The target is a DNA-binding transcriptional MerR regulator from Actinomycetes.

Target sequence: MRIGTLSRRTGVSIRLLRYYEEQGLLAPRRLPSGYREYGEADVRTVRSIRTLLAAGLSTRTIAELLPCMVDDGEGPAPGCADLLPDLYRERERLDGAIADLVAARAALDTIIATTPPREPDDLDDLGDTGDLDGTDSRCSATAR

Starting minibinder sequence: FYARLYDIAAEIIERLEEEGVTEETRARARRRFAREMARYARIFDNPEFRADLRRLFEEFLREA

The predicted pose of the binder on its target:
Amino acid sequence: MRIGTLSRRTGVSIRLLRYYEEQGLLAPRRLPSGYREYGEADVRTVRSIRTLLAAGLSTRTIAELLPCMVDDGEGPAPGCADLLPDLYRERERLDGAIADLVAARAALDTIIATTPPREPDDLDDLGDTGDLDGTDSRCSATAR
Amino acid sequence: FYARLYDIAAEIIERLEEEGVTEETRARARRRFAREMARYARIFDNPEFRADLRRLFEEFLREA
């Protein structure tokens, strides 16, 4: 497949796919015509790259990890265990970010729990009697 | 999450190309990129990731 098809199947811009190749993350096959050809393995590789980027890993680190993630029947490549300290460090960073997001969600849950329930449409939204500006607009069932 | 930042970098450059590449539009693109980086750095501070993303953005900007 061509780079345009790879871009559509992965949701990754052509500009970013070219950057992945420049960083050594993609190695498309070259046809006799000289243009690039991508296969199904490249689709899986791009998806793995995006997962690792989502974890906060640099493309340099990802380049070292990809050989360890591709199962070629030989098992992990030599030296893959040397990446474990870096992977643990990234996991710790992710755990911290997860904790922060959980705290943010808890704060939102508190706001929701202390916000009055939306009333039925036919009761308090009969409109303002012209005192909307004179009444605290936050204290009435505002038109929402 | 952080994969989204790479997409945003590409989108900023695509918009720059649509507006026309000038010193002013380059400066605007850099400011928008810096704001997006700052937003995400509050959640996850990874210097290696930040350096990688900045290098990518500067390369895209140079190519534009």

Every structure and outcome here comes from computational prediction, and no affinity has been measured.

## Candidate 1

The binder replacement p.Leu56Met, in helix 4, leaves the modelled interaction about the same. Methionine is a more flexible hydrophobic residue than leucine, but neither version can be placed reliably on the target, so there are no contacts to compare. The starting design remains the baseline, the design on which the next replacements are made.

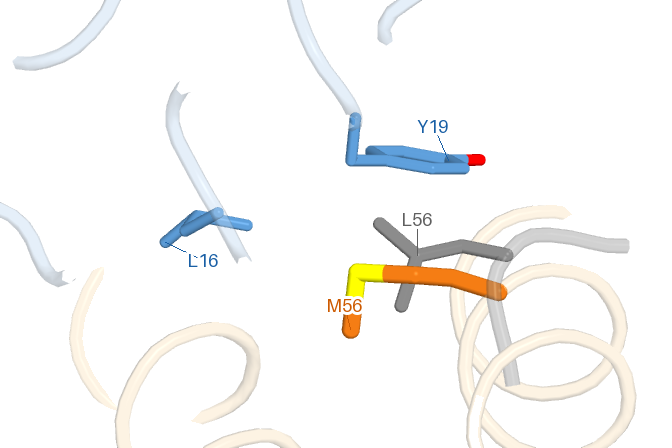
Binder p.Leu56Met with target Leu16 and Tyr19, showing the old side chain in gray, the new one in orange and target residues in blue. The close-ups each come from a single predicted structure, whose polar contacts are dashed; some don't hold up in repeat predictions, and the text doesn't count them.

## Candidate 2

With p.Tyr2Leu/p.Glu14Asp/p.Leu56Met, the modelled interaction gets stronger, and a defined binding arrangement appears. In binder helix 1, Leu2 rests against target Ala54, and Asp14 forms a salt bridge with target Arg15. Binder Met56 lies against target Leu16 and Tyr19, a suitably hydrophobic setting. Since Met56 alone made little difference, the gain probably needs at least one helix 1 replacement. All three enter the baseline.

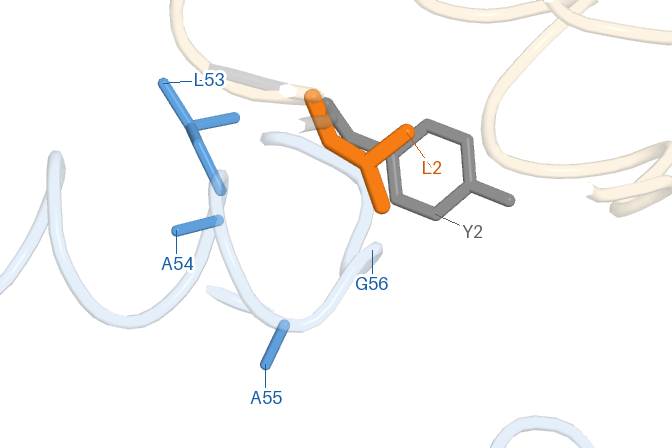
Binder p.Tyr2Leu beside target Leu53, Ala54, Ala55 and Gly56.

## Candidate 3

The combination p.Tyr6Phe/p.Ile13Val/p.Arg31Ala/p.Phe44Arg is far less likely to bind, by the model, and has no reliable placement. In the baseline, binder Tyr6 meets target Leu16, Leu53 and Thr59, binder Ile13 meets target Arg15, and binder Arg31 has no lasting partner. Binder Phe44, in helix 3, lies against target Arg93, Leu94 and Ala97. An arginine there might repel Arg93, though losing the Tyr6 hydroxyl could also matter.

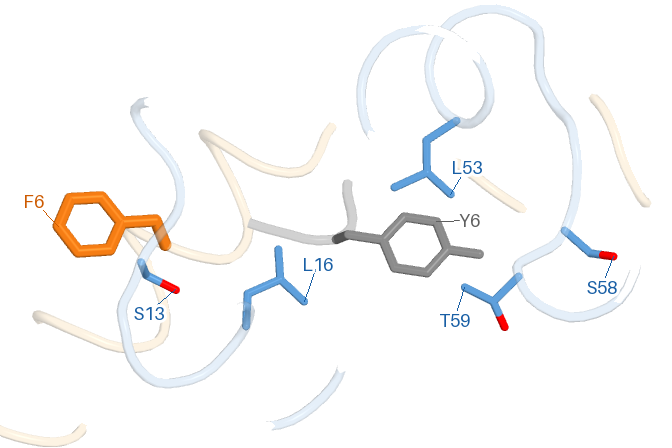
Binder p.Tyr6Phe, overlaid on the earlier pose, with target Leu16, Leu53 and Thr59.

## Candidate 4

After p.Asp7Tyr/p.Asp14Tyr/p.Phe49Leu, the modelled interaction gets much weaker. Binder Asp7 and Asp14 normally pair with target Arg50 and Arg15, respectively, and neutral tyrosines cannot keep those salt bridges. Helix 4 also gives up the Phe49 ring that covers target Gly56. Any of these losses could explain why the model finds no dependable arrangement.

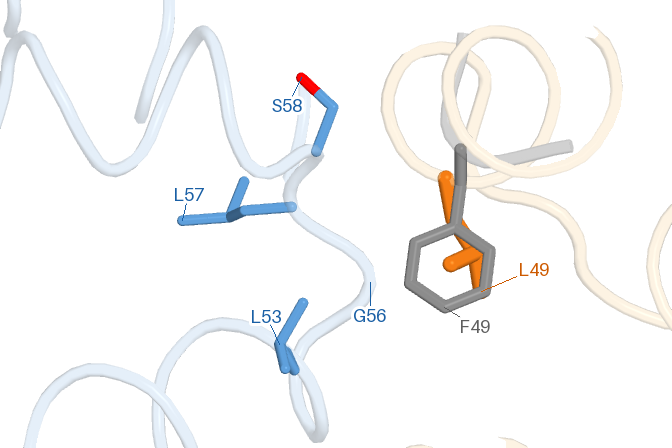
Binder p.Phe49Leu on the earlier pose, near target Leu53, Gly56, Leu57 and Ser58.

## Candidate 5

The single replacement p.Phe1Ser makes the design far more likely to bind, by the model. At the binder's N-terminus, phenylalanine has no steady contact, while serine just grazes target Ala54. So light a touch does not explain so large a gain; perhaps removing an unused bulky ring helps helix 1 settle. Ser1 joins the baseline.

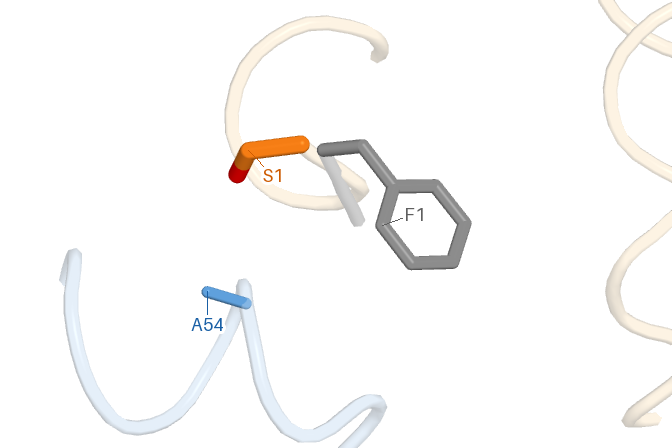
Binder p.Phe1Ser next to target Ala54.

## Candidate 6

For p.Tyr6Phe/p.Ile13Met/p.Phe60Ala, the modelled interaction is much weaker, and the placement becomes uncertain. Binder Tyr6 again loses its hydroxyl, and position 13 changes shape beside target Arg15. In binder helix 4, Phe60 lies against target Arg15 and Tyr19, and alanine is probably too short to reach them. The three effects cannot be separated.

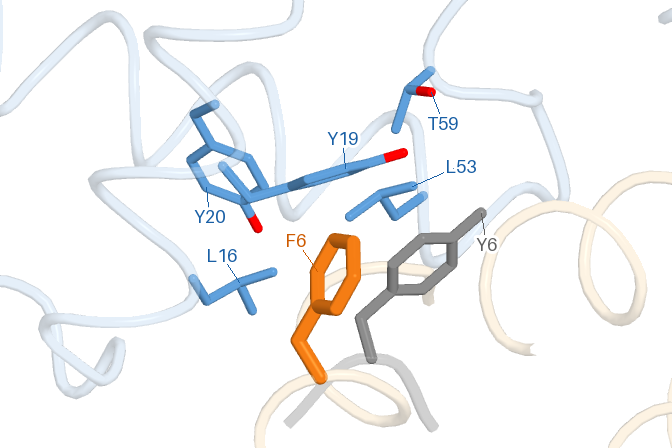
Binder p.Tyr6Phe on the earlier pose, among target Leu16, Tyr19, Tyr20, Leu53 and Thr59.

## Candidate 7

Changing helix 1 by p.Leu2Glu/p.Ala3Arg/p.Tyr6Val/p.Ala10Lys makes binding far less likely, by the model, with no convincing arrangement left. In the baseline, binder Ala3 fits against target Arg50, Leu53 and Ala54, while binder Ala10 brushes target Ser13, Arg15 and Leu16. Long, positive side chains could crowd both sites and repel the arginines. Binder Glu2 also brings charge to a hydrophobic contact, and Val6 lacks tyrosine's reach.

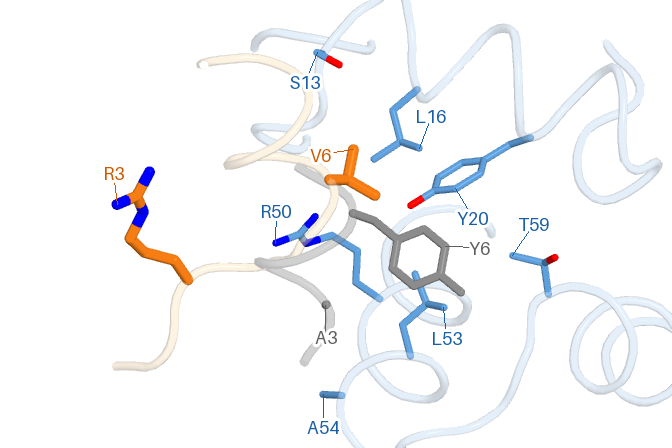
Binder p.Ala3Arg/p.Tyr6Val on the earlier pose, with target Leu16, Arg50, Leu53, Ala54 and Thr59.

## Candidate 8

With p.Tyr6Leu/p.Asp7Tyr/p.Phe49Leu, the modelled interaction weakens sharply, and the binder has no clear position. Its residue 7 can no longer form the salt bridge with target Arg50. The leucines remain hydrophobic, but they may fit target Leu16, Leu53 and Gly56 less well than the flat rings they replace.

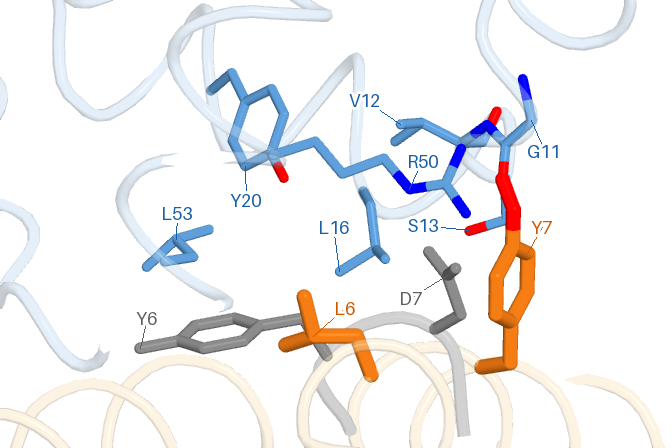
Binder p.Tyr6Leu/p.Asp7Tyr near target Ser13, Leu16, Arg50 and Leu53.

## Candidate 9

The set p.Leu2Tyr/p.Asp7Trp/p.Arg55Asn is much less likely to bind, by the model, which cannot place it reliably. Binder position 2, beside target Ala54, returns to its original tyrosine, and target Arg50 again loses its acidic partner. Binder Arg55, which lightly touches target Tyr19, Gln23 and Thr59, gives way to a shorter residue. The missing salt bridge is one plausible cause.

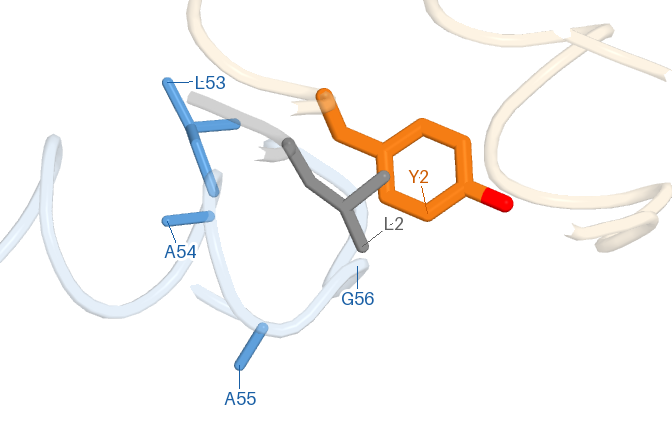
Binder p.Leu2Tyr beside target Leu53, Ala54, Ala55 and Gly56.

## Candidate 10

Reversing a helix 4 charge with p.Glu59Arg leaves the modelled interaction essentially unchanged. Binder Glu59 sits near the like-charged target Glu22, whereas arginine forms a salt bridge with it. Surface ion pairs compete with water and often contribute little, which may apply here. The baseline keeps Glu59.

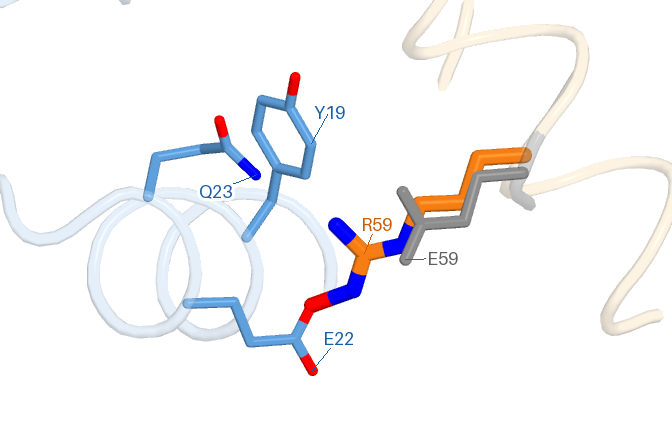
Binder p.Glu59Arg with target Tyr19, Glu22 and Gln23.

## Candidate 11

In helix 4, p.Glu48Met/p.Arg55Ile/p.Phe60Val makes the modelled interaction much weaker. Binder Met48 removes a negative charge near target Glu90 but only skims target Ser58 and Thr61. Binder Ile55 trades arginine's light contacts for a faint one with target Arg60. Binder Val60 still meets target Arg15 and Tyr19, while binder Asn46 loses contact with target Arg93. Poorer packing may outweigh any relief of repulsion.

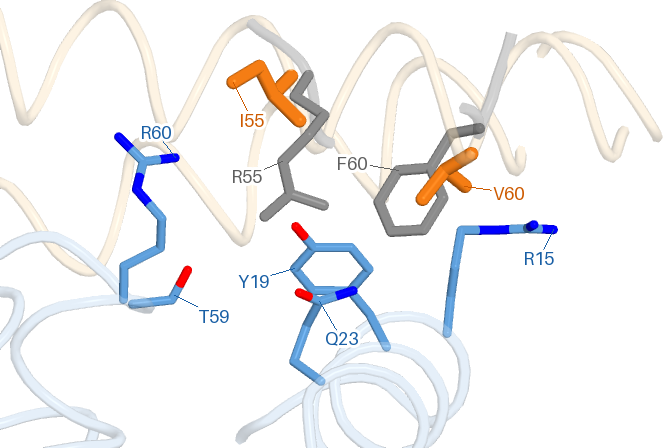
Binder p.Arg55Ile/p.Phe60Val with target Arg15, Tyr19, Gln23, Thr59 and Arg60.

## Candidate 12

With p.Tyr6Phe/p.Ile13Val/p.Met37Leu/p.Tyr40Arg, binding is far less likely, by the model, and the binder shifts. Its Phe6 keeps target Leu16 but loses Leu53 and Thr59, its Val13 only grazes target Arg15, and its Asp52 no longer rests on target Ser58. The Tyr6 hydroxyl may help set the binder's position. Binder residues 37 and 40 have no steady target contact before or after, but could act through the fold.

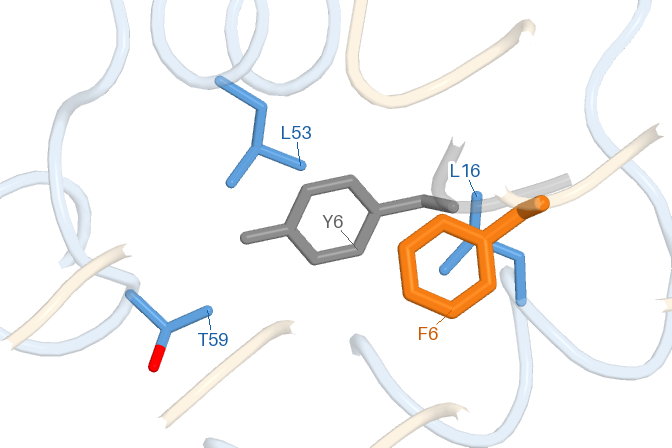
Binder p.Tyr6Phe with target Leu16, Leu53 and Thr59.

## Candidate 13

The helix 4 replacement p.Arg54Ile is about as likely to bind as the baseline, by the model. Neither side chain steadily engages the target. Elsewhere, binder Phe49 gains contact with target Leu57 and binder Asn46 loses target Arg93, changes that may offset each other. The replacement is not kept.

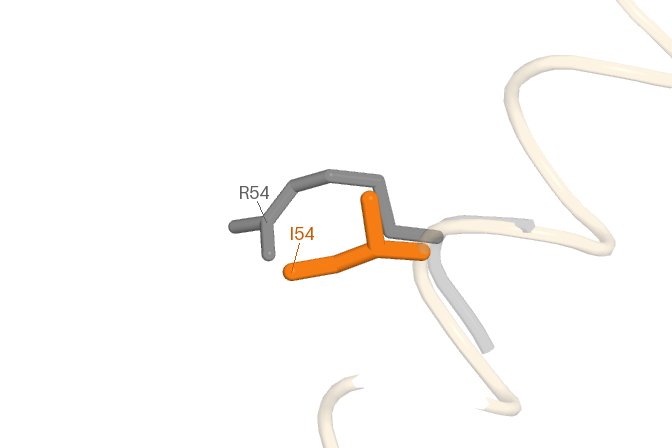
Binder p.Arg54Ile, with no target residue close enough to draw.

## Candidate 14

Under p.Tyr6Trp/p.Phe49Leu/p.Asp52His/p.Met56Glu, the modelled interaction gets far weaker, and no reliable placement remains. In the baseline, binder Asp52 in helix 4 lies against target Ser58 and Thr59, hydrogen bonding to both the backbone and side chain of Thr59. Histidine is unlikely to reproduce that carboxylate geometry. Binder Glu56 brings charge to the hydrophobic site at target Leu16 and Tyr19, and resizing both aromatic residues may add to the damage.

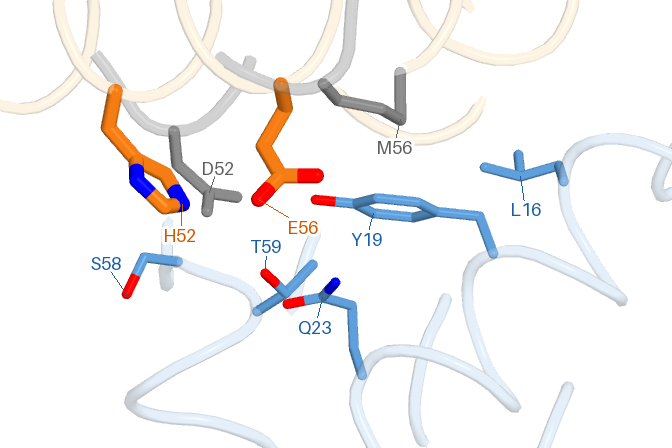
Binder p.Asp52His/p.Met56Glu on the earlier pose, with target Leu16, Tyr19, Ser58 and Thr59.

## Candidate 15

Introducing p.Ser1Val/p.Ile13Asp/p.Asn46Gln makes binding much less likely, by the model, and leaves the arrangement uncertain. The binder's loop residue Asn46 hydrogen bonds to the backbone of target Gly56 and leans on target Arg93, a fit that the longer glutamine may spoil. Binder Asp13 could attract target Arg15 but sacrifices hydrophobic packing against it. Binder Val1 also alters a sensitive position near target Ala54.

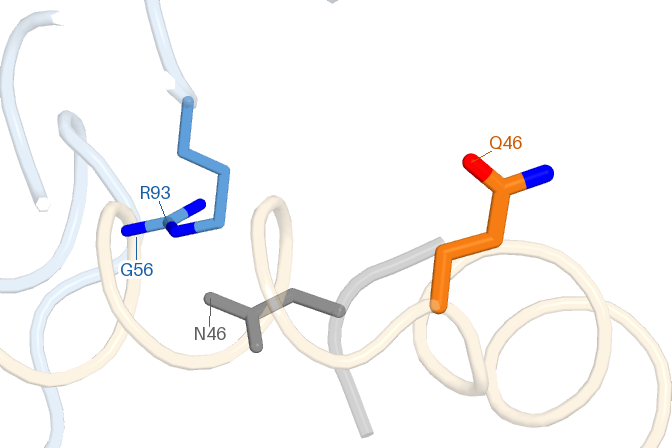
Binder p.Asn46Gln on the earlier pose, beside target Gly56 and Arg93.

## Candidate 16

With p.Ile13Val/p.Arg15Glu/p.Phe44His/p.Glu63Gln, the modelled interaction gets stronger. Binder Gln63 removes a negative charge near target Glu22, binder Val13 keeps contact with target Arg15, and binder Phe49 now also reaches target Leu53 and Leu57. The binder's own residue 15 has no steady target contact in either form. Binder His44 gives up phenylalanine's contacts with target Gly56, Arg93 and Ala97, so these appear dispensable.

Reduced repulsion and better Phe49 packing are plausible contributors, though no replacement is isolated. Val13 is tolerated here, suggesting that its companions drove the losses in candidates 3 and 12. All four replacements enter the baseline.

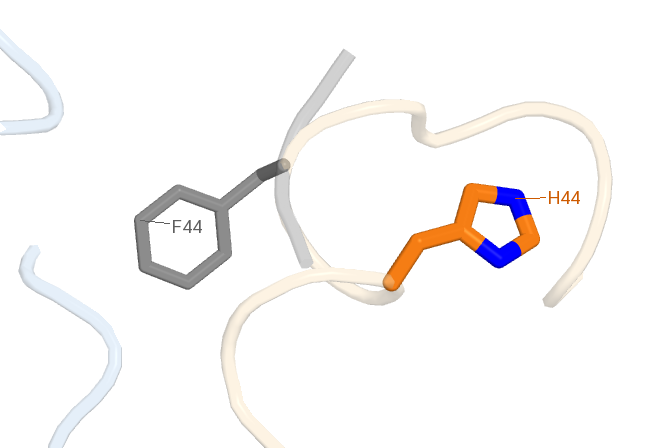
Binder p.Phe44His, with the old binder overlaid on the new pose and no target residue close enough to draw.

## Candidate 17

The combination p.Asp7Tyr/p.Arg42Leu/p.Met56Tyr/p.Phe60Asp greatly weakens the modelled interaction, leaving no trustworthy placement. Target Arg50 loses its salt bridge partner, and a small acid replaces the binder ring covering target Arg15, Leu16 and Tyr19. Binder Tyr56 may also be too bulky for methionine's site. Binder Arg42, in helix 3, has only light contacts to lose, with target Ala54, Ala55, Leu94 and Ala97.

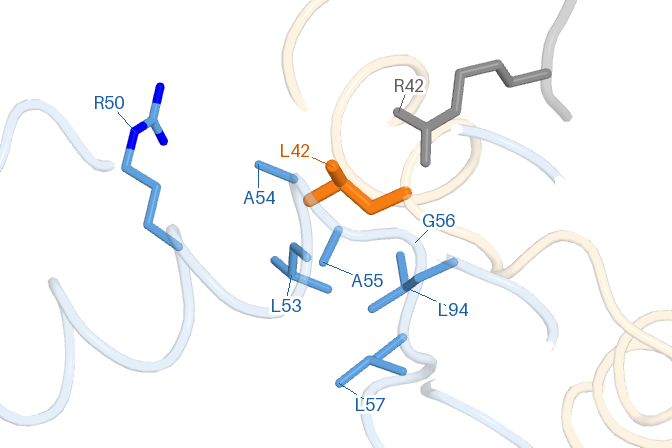
Binder p.Arg42Leu on the earlier pose, near target Ala54, Ala55 and Leu94.

## Candidate 18

On its own, p.Arg42Ala makes no appreciable difference to the modelled interaction. The arginine's glancing contacts disappear, and binder Arg55 gains contact with target Arg60. The long side chain at binder position 42 therefore seems to contribute little. The baseline stays as it is.

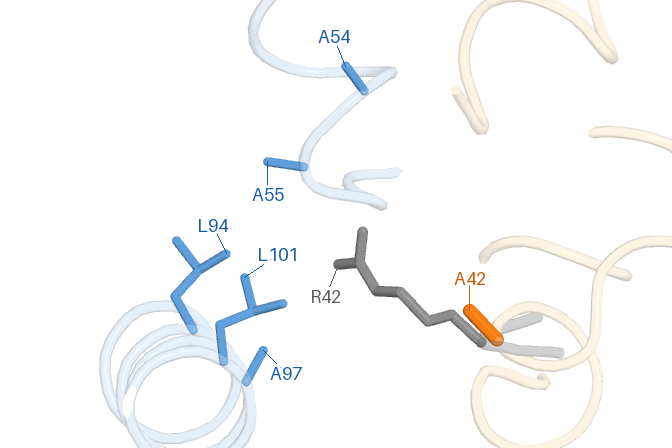
Binder p.Arg42Ala with target Ala54, Ala55, Leu94, Ala97 and Leu101.

## What the predictions favor

The best design overall is candidate 16, which has a confidently predicted interface and is far more likely to bind, by the model, than the start. It carries p.Phe1Ser/p.Tyr2Leu/p.Ile13Val/p.Glu14Asp/p.Arg15Glu/p.Phe44His/p.Leu56Met/p.Glu63Gln.

Final sequence: SLARLYDIAAEIVDELEEEGVTEETRARARRRFAREMARYARIHDNPEFRADLRRMFEEFLRQA

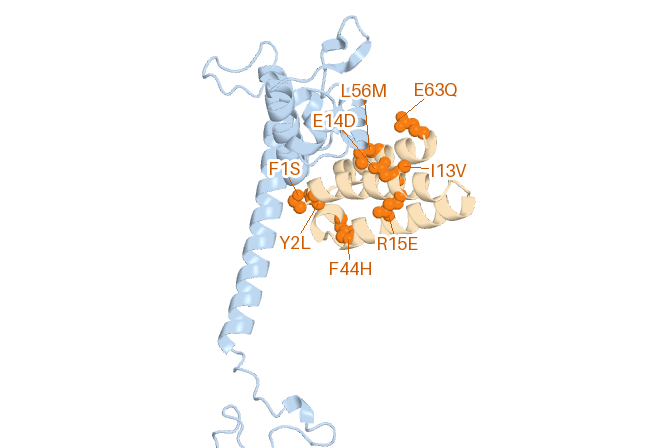
The final complex, with the target in pale blue, the binder in pale orange and side chains that differ from the start as orange spheres.

In binder helix 1, the predictions favor acids facing the target's arginines: Asp7 for target Arg50, and Asp14 and Glu17 for target Arg15. Small Ala3 and Ala10 allow close approach, Leu2 and Val13 add hydrophobic packing, and Tyr6 spans target Leu16, Leu53 and Thr59. Serine in place of phenylalanine at binder position 1 is the only gain traced to a single replacement.

In and just before helix 4, they favor aromatic Phe49 over target Leu53, Gly56 and Leu57, and hydrophobic Met56 and Phe60 against target Leu16 and Tyr19. Polar binder residues supply hydrogen bonds: Asn46 to the backbone of target Gly56, Asp52 to target Thr59, and Arg55 to target Tyr19 and Gln23.

The predictions disfavor replacing binder Tyr6, even with phenylalanine, exchanging the interface aspartates for rings, shrinking Phe49 or Phe60, and putting charges at the small or hydrophobic packing positions. These cautions come from combined replacements, so each remains an inference. The single replacements tried at binder positions 42, 54 and 59 change little, even when one adds a salt bridge.